Scientist: The target is a VOC domain-containing protein, or possibly one domain of it: MSTSSKVVAWFEIPSVDFDRAVRFYEAALDVKLNVQEIGGQPIAVFGYEEPATGGAIVHSPSMTPTGDGVLVYLNAQPNVDATLARVEKAGGKTDGPVIKLPQDIGYIAFFTDTEGNRLGLHSRTNG

The starting design is an antibody Fv, with its heavy chain (HC) and light chain (LC) each numbered sequentially: VH: QVQLKESGPGILQPSQTLSLTCSFSGFSMKKRTFSISWIRQPSGKGLEWLAHINYKDKKHYNPSLKSRLKISKDTSNNQVFLKITSVDTADTATYYCVQLAEGYWGQGTSVTVSS VL: DIVLTQSPGSLAVSLGQRATISCRASESSPNEFLVFLHWYQQKPGQPPKLLIYRVSLRISGIPDRFSGSGSRTDFTLTINPVEADDVATYYCQQANYSTLTFGAGTKLEIK

Predicted starting complex, target first:
């Protein structure tokens, strides 16, 4: 039994163009988002199962995408290079090379999404 | 540049139907962020939400007024409409159209129901 | 339908002091991470202006002397320090469900 010590309870990715952001992340991560409109407020929730961390793509008059913000590493299992290829195809931009971390921690990479946010990726393998 | 402008009859008589038009530019009716609300404010009183309509033509109404309200849109002309049937003096107010996801409000149009 | 109860209905605050406005919702958001409770400022003859989005997120251009807080059913708008330009009526608004509601408003005056 692992004790959950997750530091991040929830994350949000701001968007300028909500539809573009949803299309980008669905393609880049090869997932379907749970897209909702509640009281005229568009939200796209990432699928997750407890105890995994959940998050959403939001469109907010109070949040602007930035490349200089908090860096979140998204799960790219099993293959960071495959995820980066989908990122590029979906209109994002790779920021630098894939980096192999020591001690079997895995691989990381960085990208800028279609909205201007900078994010990381991580996978344990890179096959 | 986003703009919203309300238009209406100014003055009407009790029992008539109030017809309001919201004309807008600077955003697309096809995006999931499209949602136009109608909100009213009687002079010296608070704000009351009436209805909204989204990009897929899904509609929601204030439950206390639902039987009198009809919201619709015209994608060809970038317009949203609100009708309020059987008006009385309690319907005298300034009427706003609002793009909620972006936080944009029109200037409002004054409607007086004279007795 | 969701009822928002604002208090007080009006208040008078000295320049430079703190103003606190309360908004209580009859029901909480169904998702505690996604709470669509907003604050508006309205000056006479003008449409409402959005100040605070989703409880605590200040809109661009709004001074940081405006802040929002709260959770579940209890929410607060704080203005600190109060300046002369803050004379207005303040409304809370919820959009956690398919319908939207506003609080009755709180009129702020300088004493």
């Amino acid at each position: 039994m692992s004790t959950s010590s997750k530091v991040v309870a929830w994350f949000e990715i701001p968007s300028v163009d909500f539809d573009r952001a949803v299309r980008f992340y669905e393609a880049a991560l090869d997932v379907k988002l749970n897209v909702q409109e509640i009281g005229g407020q568009p939200i796209a929730v990432f699928g997750y199962e407890e105890p995994a961390t959940g998050g959403a793509i939001v469109h907010s008059p109070s949040m602007t995408p930035t490349g200089d913000g908090v860096l979140v590493y998204l799960n790219a299992q099993p293959n960071v290079d495959a995820t980066l290829a989908r990122v590029e195809k979906a209109g994002g931009k790779t920021d630098g090379p894939v980096i192999k971390l020591p001690q079997d921690i895995g691989y990381i990479a960085f990208f800028t999404d279609t909205e201007g946010n900078r994010l990381g990726l991580h996978s344990r393998t890179n096959g | 540049q986003v703009q919203l402008k309300e238009s209406g009859p100014g003055i009407l008589q009790p029992s008539q139907t109030l017809s309001l038009t919201c004309s807008f530019s600077g955003f697309s009716m096809k995006k999931r962020t499209f949602s136009i609300s109608w909100i009213r404010q009687p002079s010296g009183k608070g704000l009351e939400w009436l209805a909204h309509i989204n990009y897929k033509d899904k509609k929601h109404y204030n439950p206390s007024l639902k039987s009198r309200l009809k919201i619709s849109k015209d994608t060809s002309n970038n317009q949203v409409f609100l009708k309020i049937t059987s008006v009385d003096t309690a319907d005298t107010a300034t009427y706003y159209c609002v793009q909620l996801a972006e936080g944009y409000w029109g200037q409002g149009t004054s409607v007086t129901v004279s007795s | 339908d969701i009822v928002l109860t604002q208090s007080p209905g009006s208040l008078a605050v000295s320049l430079g002091q703190r103003a606190t406005i309360s908004c209580r919702a009859s029901e909480s958001s169904p998702n505690e991470f996604l709470v669509f409770l907003h604050w508006y400022q309205q000056k006479p003859g003008q449409p409402p202006k959005l100040l605070i989005y989703r409880v605590s997120l200040r809109i661009s251009g709004i001074p940081d002397r405006f802040s929002g807080s709260g959770s579940r059913t209890d929410f607060t708008l704080t203005i600190n320090p109060v300046e002369a330009d803050d004379v207005a009526t303040y409304y809370c608004q919820q959009a956690n469900y398919s319908t939207l509601t506003f609080g009755a408003g709180t009129k702020l005056e300088i004493k």

How does it sit?

Colleague: All structures and binding outcomes here are predictions from modelled interfaces, not measurements. HC CDR-H1 meets the target's acidic D17 and D19 and neighbouring F18. Both chains surround the target's G39–G40 turn. LC CDR-L1 covers target A9, W10 and I43, while CDR-L2 reaches E12 and the loop around P61.

Scientist: Does HC E102R + LC A95S + LC Y97K gain or lose affinity against the start?

Colleague: Neither; predicted affinity is conserved, and the start remains the parent. In CDR-H3, arginine gives up glutamate's hydrogen bond to target H59 but lies against H59 and P61. In CDR-L3, S95 still touches target G39, and K97 keeps the backbone hydrogen bond to it, which needs no particular side chain.

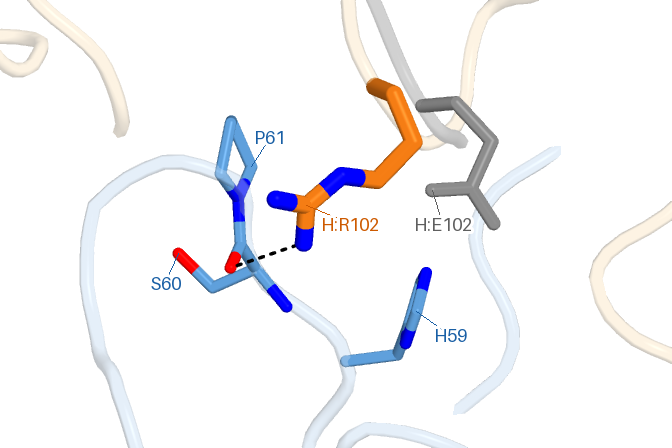
HC E102R near target H59, S60 and P61, with the old side chain gray, the new one orange and target residues blue. Dashes in these pictures mark polar contacts in a single prediction; the discussion ignores those that don't recur across predictions.

Scientist: What's the verdict on HC R32K?

Colleague: Favourable: predicted binding improves, and this becomes the parent. Like arginine, the CDR-H1 lysine rests against target F18, D19 and V35, with a salt bridge and a backbone hydrogen bond to D19. Either positive side chain suits that aspartate, and the contacts don't explain lysine's advantage.

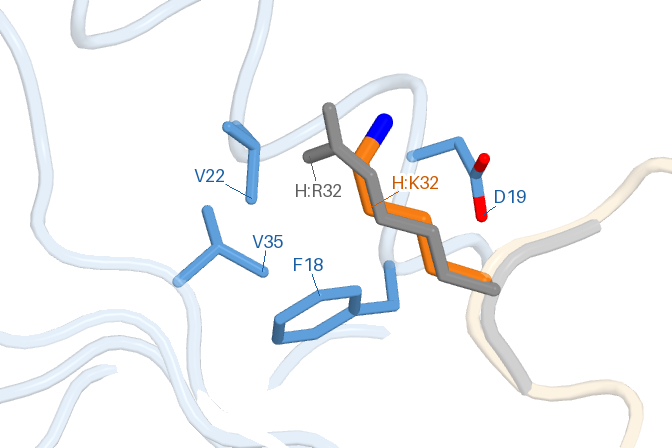
HC R32K with target F18, D19, V22 and V35.

Scientist: True or false: HC K31S strengthens binding.

Colleague: False; predicted binding weakens, so the parent stays. This CDR-H1 lysine forms a salt bridge with target D17 and touches D19. Serine offers only a hydrogen bond to D19, and HC K32 loses its own salt bridge too. The acidic patch seems to need the positive charge.

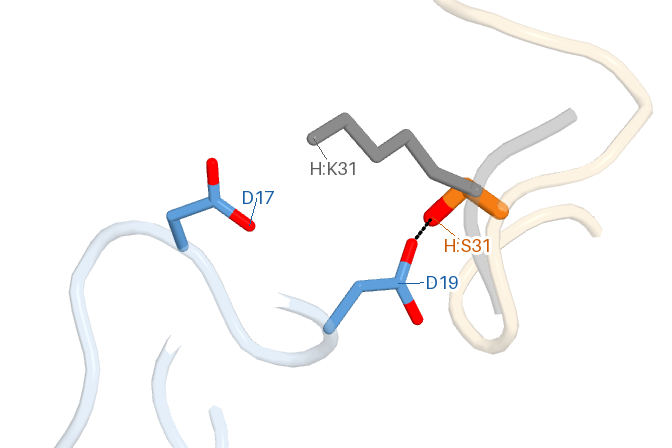
HC K31S with target D17 and D19.

Scientist: Does HC K31H + HC S35L + LC F33W gain or lose affinity?

Colleague: It loses a great deal of predicted affinity and is dropped. In the parent, HC K31 pairs with target D17, HC S35 sits against G40, and LC F33 in CDR-L1 covers A9 and W10. The variant has no reliable pose. Lost charge or added bulk could be responsible, but no single mutation can be blamed.

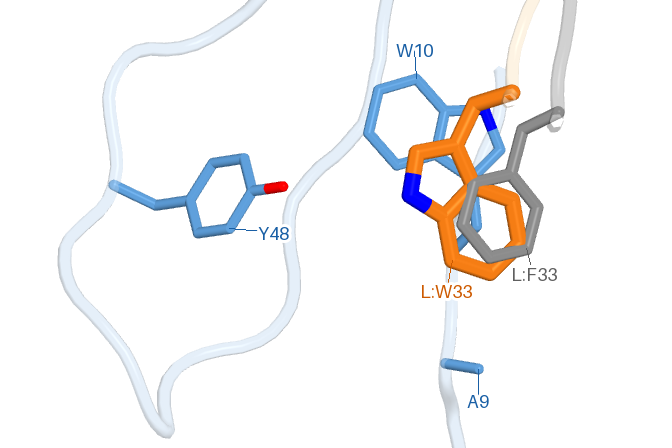
LC F33W with target A9, W10 and Y48.

Scientist: What's the verdict on LC Y53S + LC A95Y?

Colleague: Unfavourable, with far weaker predicted binding, so we keep the parent. There, framework residue LC Y53 hydrogen-bonds to target Q41 and lies along S60 to S62, while LC A95 grazes I38 and G39. The variant can't be placed with confidence. Serine removes a broad contact and tyrosine may crowd the turn, but this pair doesn't separate those effects.

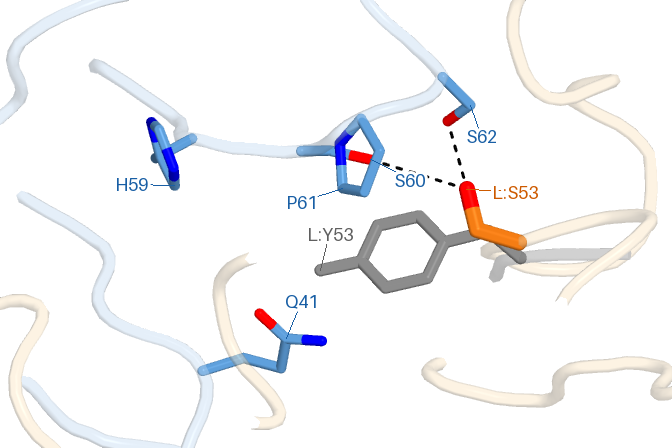
LC Y53S with target Q41 and H59 through S62.

Scientist: True or false: LC N31M strengthens binding.

Colleague: False; predicted binding is essentially unchanged, and the parent stands. The CDR-L1 asparagine only brushes target W10, whereas methionine settles against I38. That hydrophobic pairing is reasonable, but apparently insufficient.

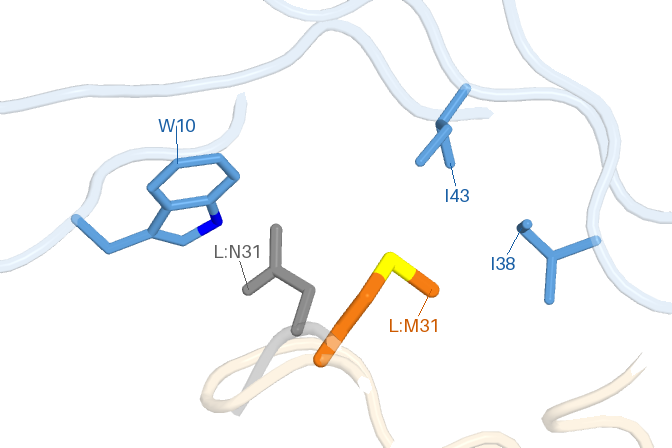
LC N31M with target W10, I38 and I43.

Scientist: Does LC L34I + LC Y97G gain or lose affinity?

Colleague: It gains predicted affinity, and both mutations carry forward. In CDR-L1, isoleucine keeps leucine's contacts with target W10 and I43 and adds E12. Glycine at LC 97 preserves the backbone bond to target G39, although LC Y53 stops resting against Q41. The branched isoleucine may fit the strand surface better, or glycine may relax CDR-L3; the credit can't be divided.

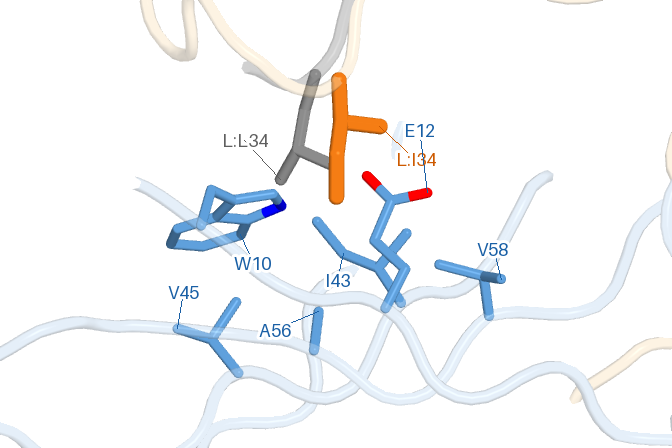
LC L34I with target W10, E12, I43 and V45.

Scientist: What's the verdict on LC F33L?

Colleague: Unfavourable, with weaker predicted binding, so phenylalanine stays. Its ring spans target A9 and W10, while leucine reaches only W10. A flat aromatic face probably covers this loop better.

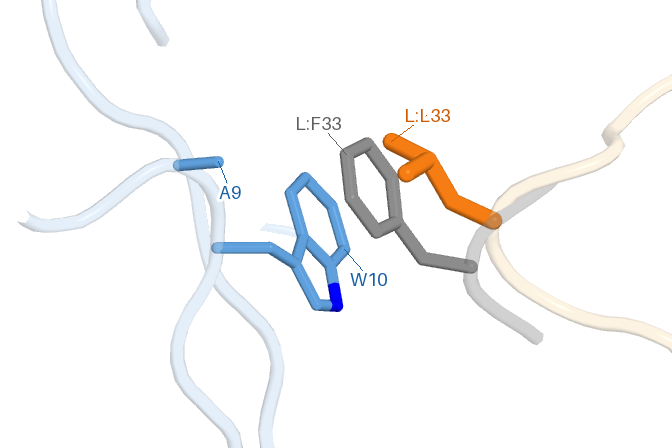
LC F33L with target A9 and W10.

Scientist: True or false: HC N54H strengthens binding.

Colleague: False; predicted binding gets weaker, and the parent is retained. The CDR-H2 asparagine hydrogen-bonds to target E37. Histidine touches E37 and G40 but loses that bond, suggesting that a well-placed donor matters more here than extra surface.

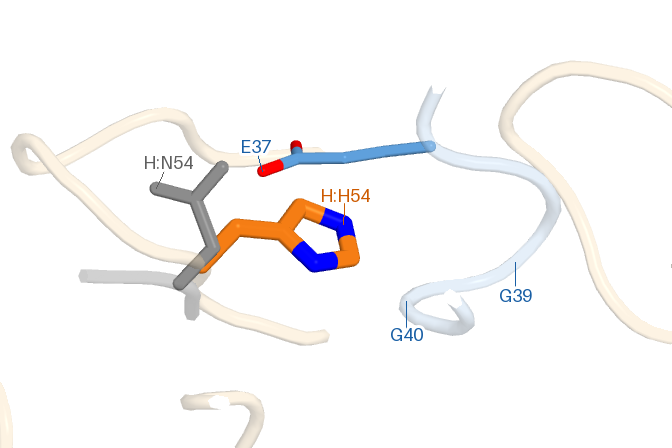
HC N54H with target E37, G39 and G40.

Scientist: Does HC T33S + LC F33Y gain or lose affinity?

Colleague: It loses predicted affinity and is set aside. In CDR-H1, threonine nestles against target F18, P42 and H59. Serine, lacking its methyl group, only skims F18, D19 and P42. The LC tyrosine keeps phenylalanine's contacts with target A9 and W10. That points toward the serine, though the pair alone can't establish it.

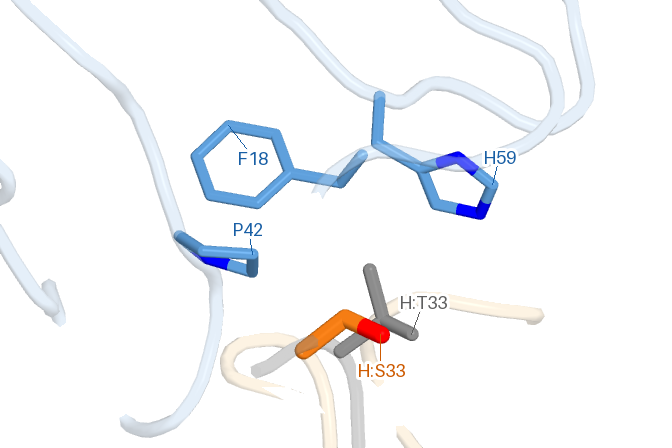
HC T33S with target F18, P42 and H59.

Scientist: What's the verdict on LC F33Y alone?

Colleague: Neutral. Predicted binding is unchanged, as is the parent. Either ring covers target A9 and W10, so the hydroxyl seems tolerated. This makes HC T33S the likely cause of the previous loss.

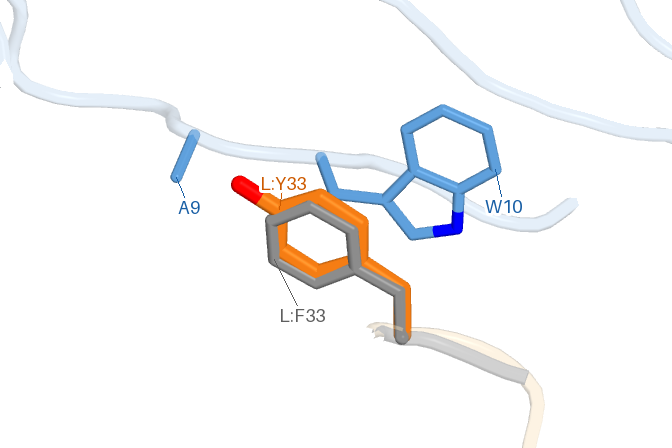
LC F33Y with target A9 and W10.

Scientist: True or false: HC Y55W + LC L100T strengthens binding.

Colleague: False; predicted binding is weaker, so neither is kept. HC 55 in CDR-H2 makes no consistent target contact with either ring, and LC 100 in CDR-L3 just grazes target G39 before and after. HC K32 picks up contact with target V35, but none of this explains the loss.

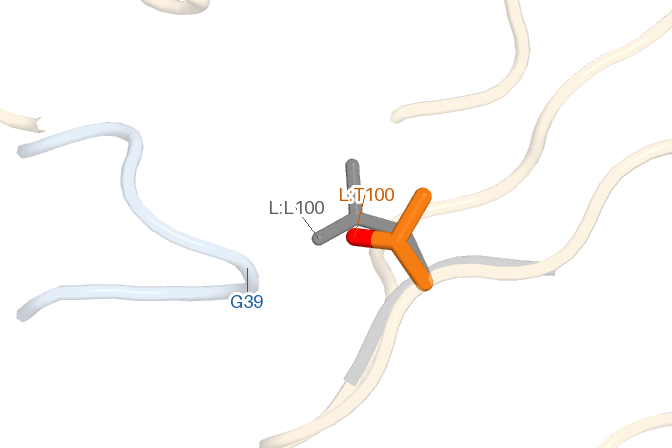
LC L100T with target G39.

Scientist: Does LC N31F gain or lose affinity?

Colleague: Neither; predicted affinity is conserved, and the parent stays. Asparagine lightly touches target W10 and I43, while phenylalanine presses against both and V45. The ring suits this hydrophobic patch, yet as with methionine, closer contact brings no clear benefit.

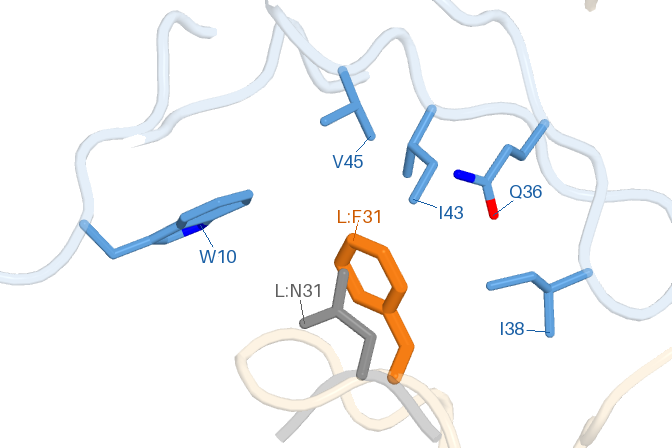
LC N31F with target W10, I38, I43 and V45.

Scientist: What's the verdict on LC N31F + LC F33Y + LC Y53S?

Colleague: Favourable: predicted binding improves, and this becomes the parent. LC F31 now lies across target Q36, I38, I43 and V45, and LC Y33 retains A9 and W10. LC S53 exchanges tyrosine's contact with target S60 and P61 for a hydrogen bond to S62. Elsewhere, HC S35 gains a hydrogen bond to target E37, HC K32 meets V35, and LC E32 meets W10, while LC F36 leaves I43.

LC N31F and F33Y are each neutral alone, so the gain may come from Y53S or from the combination. It also casts suspicion on LC A95Y for the earlier collapse, though that variant has a different parent.

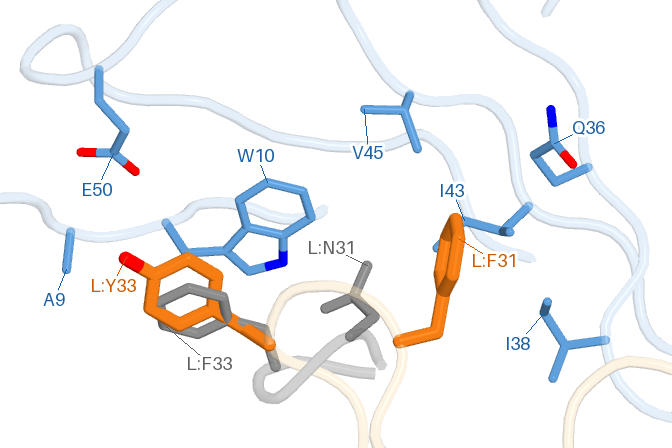
LC F33Y and LC N31F with target A9, W10, Q36, I38, I43 and V45.

Scientist: Which design is best overall?

Colleague: That last variant, carrying HC R32K + LC N31F + LC F33Y + LC L34I + LC Y53S + LC Y97G. Its predicted binding is far better than the start's, with moderate confidence in the interface. Its sequence is: VH: QVQLKESGPGILQPSQTLSLTCSFSGFSMKKKTFSISWIRQPSGKGLEWLAHINYKDKKHYNPSLKSRLKISKDTSNNQVFLKITSVDTADTATYYCVQLAEGYWGQGTSVTVSS VL: DIVLTQSPGSLAVSLGQRATISCRASESSPFEYIVFLHWYQQKPGQPPKLLISRVSLRISGIPDRFSGSGSRTDFTLTINPVEADDVATYYCQQANGSTLTFGAGTKLEIK

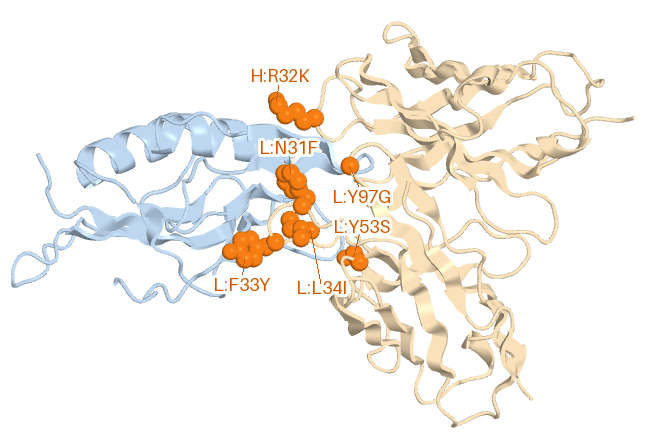
The whole final complex, with the target pale blue, the binder pale orange and side chains that differ from the start as orange spheres.

Scientist: What does this target want from a binder?

Colleague: The predictions favour lysines at HC 31 and 32 for target D17 and D19, threonine at HC 33 against F18 and P42, and asparagine at HC 54 for the bond to E37. On CDR-L1, they favour phenylalanine or tyrosine at LC 33 over target A9 and W10. Isoleucine at LC 34, glycine at LC 97, phenylalanine at LC 31 and serine at LC 53 show gains only in combinations. LC R54's salt bridge to target E12 persists, though no variant tests it.

They argue against removing the charge at HC 31, trimming HC 33, or putting histidine at HC 54 or leucine at LC 33. More tentatively, avoid bulk at HC 35 and LC 95, beside the target's G39–G40 turn, where the best design uses small side chains and a backbone hydrogen bond from LC 97.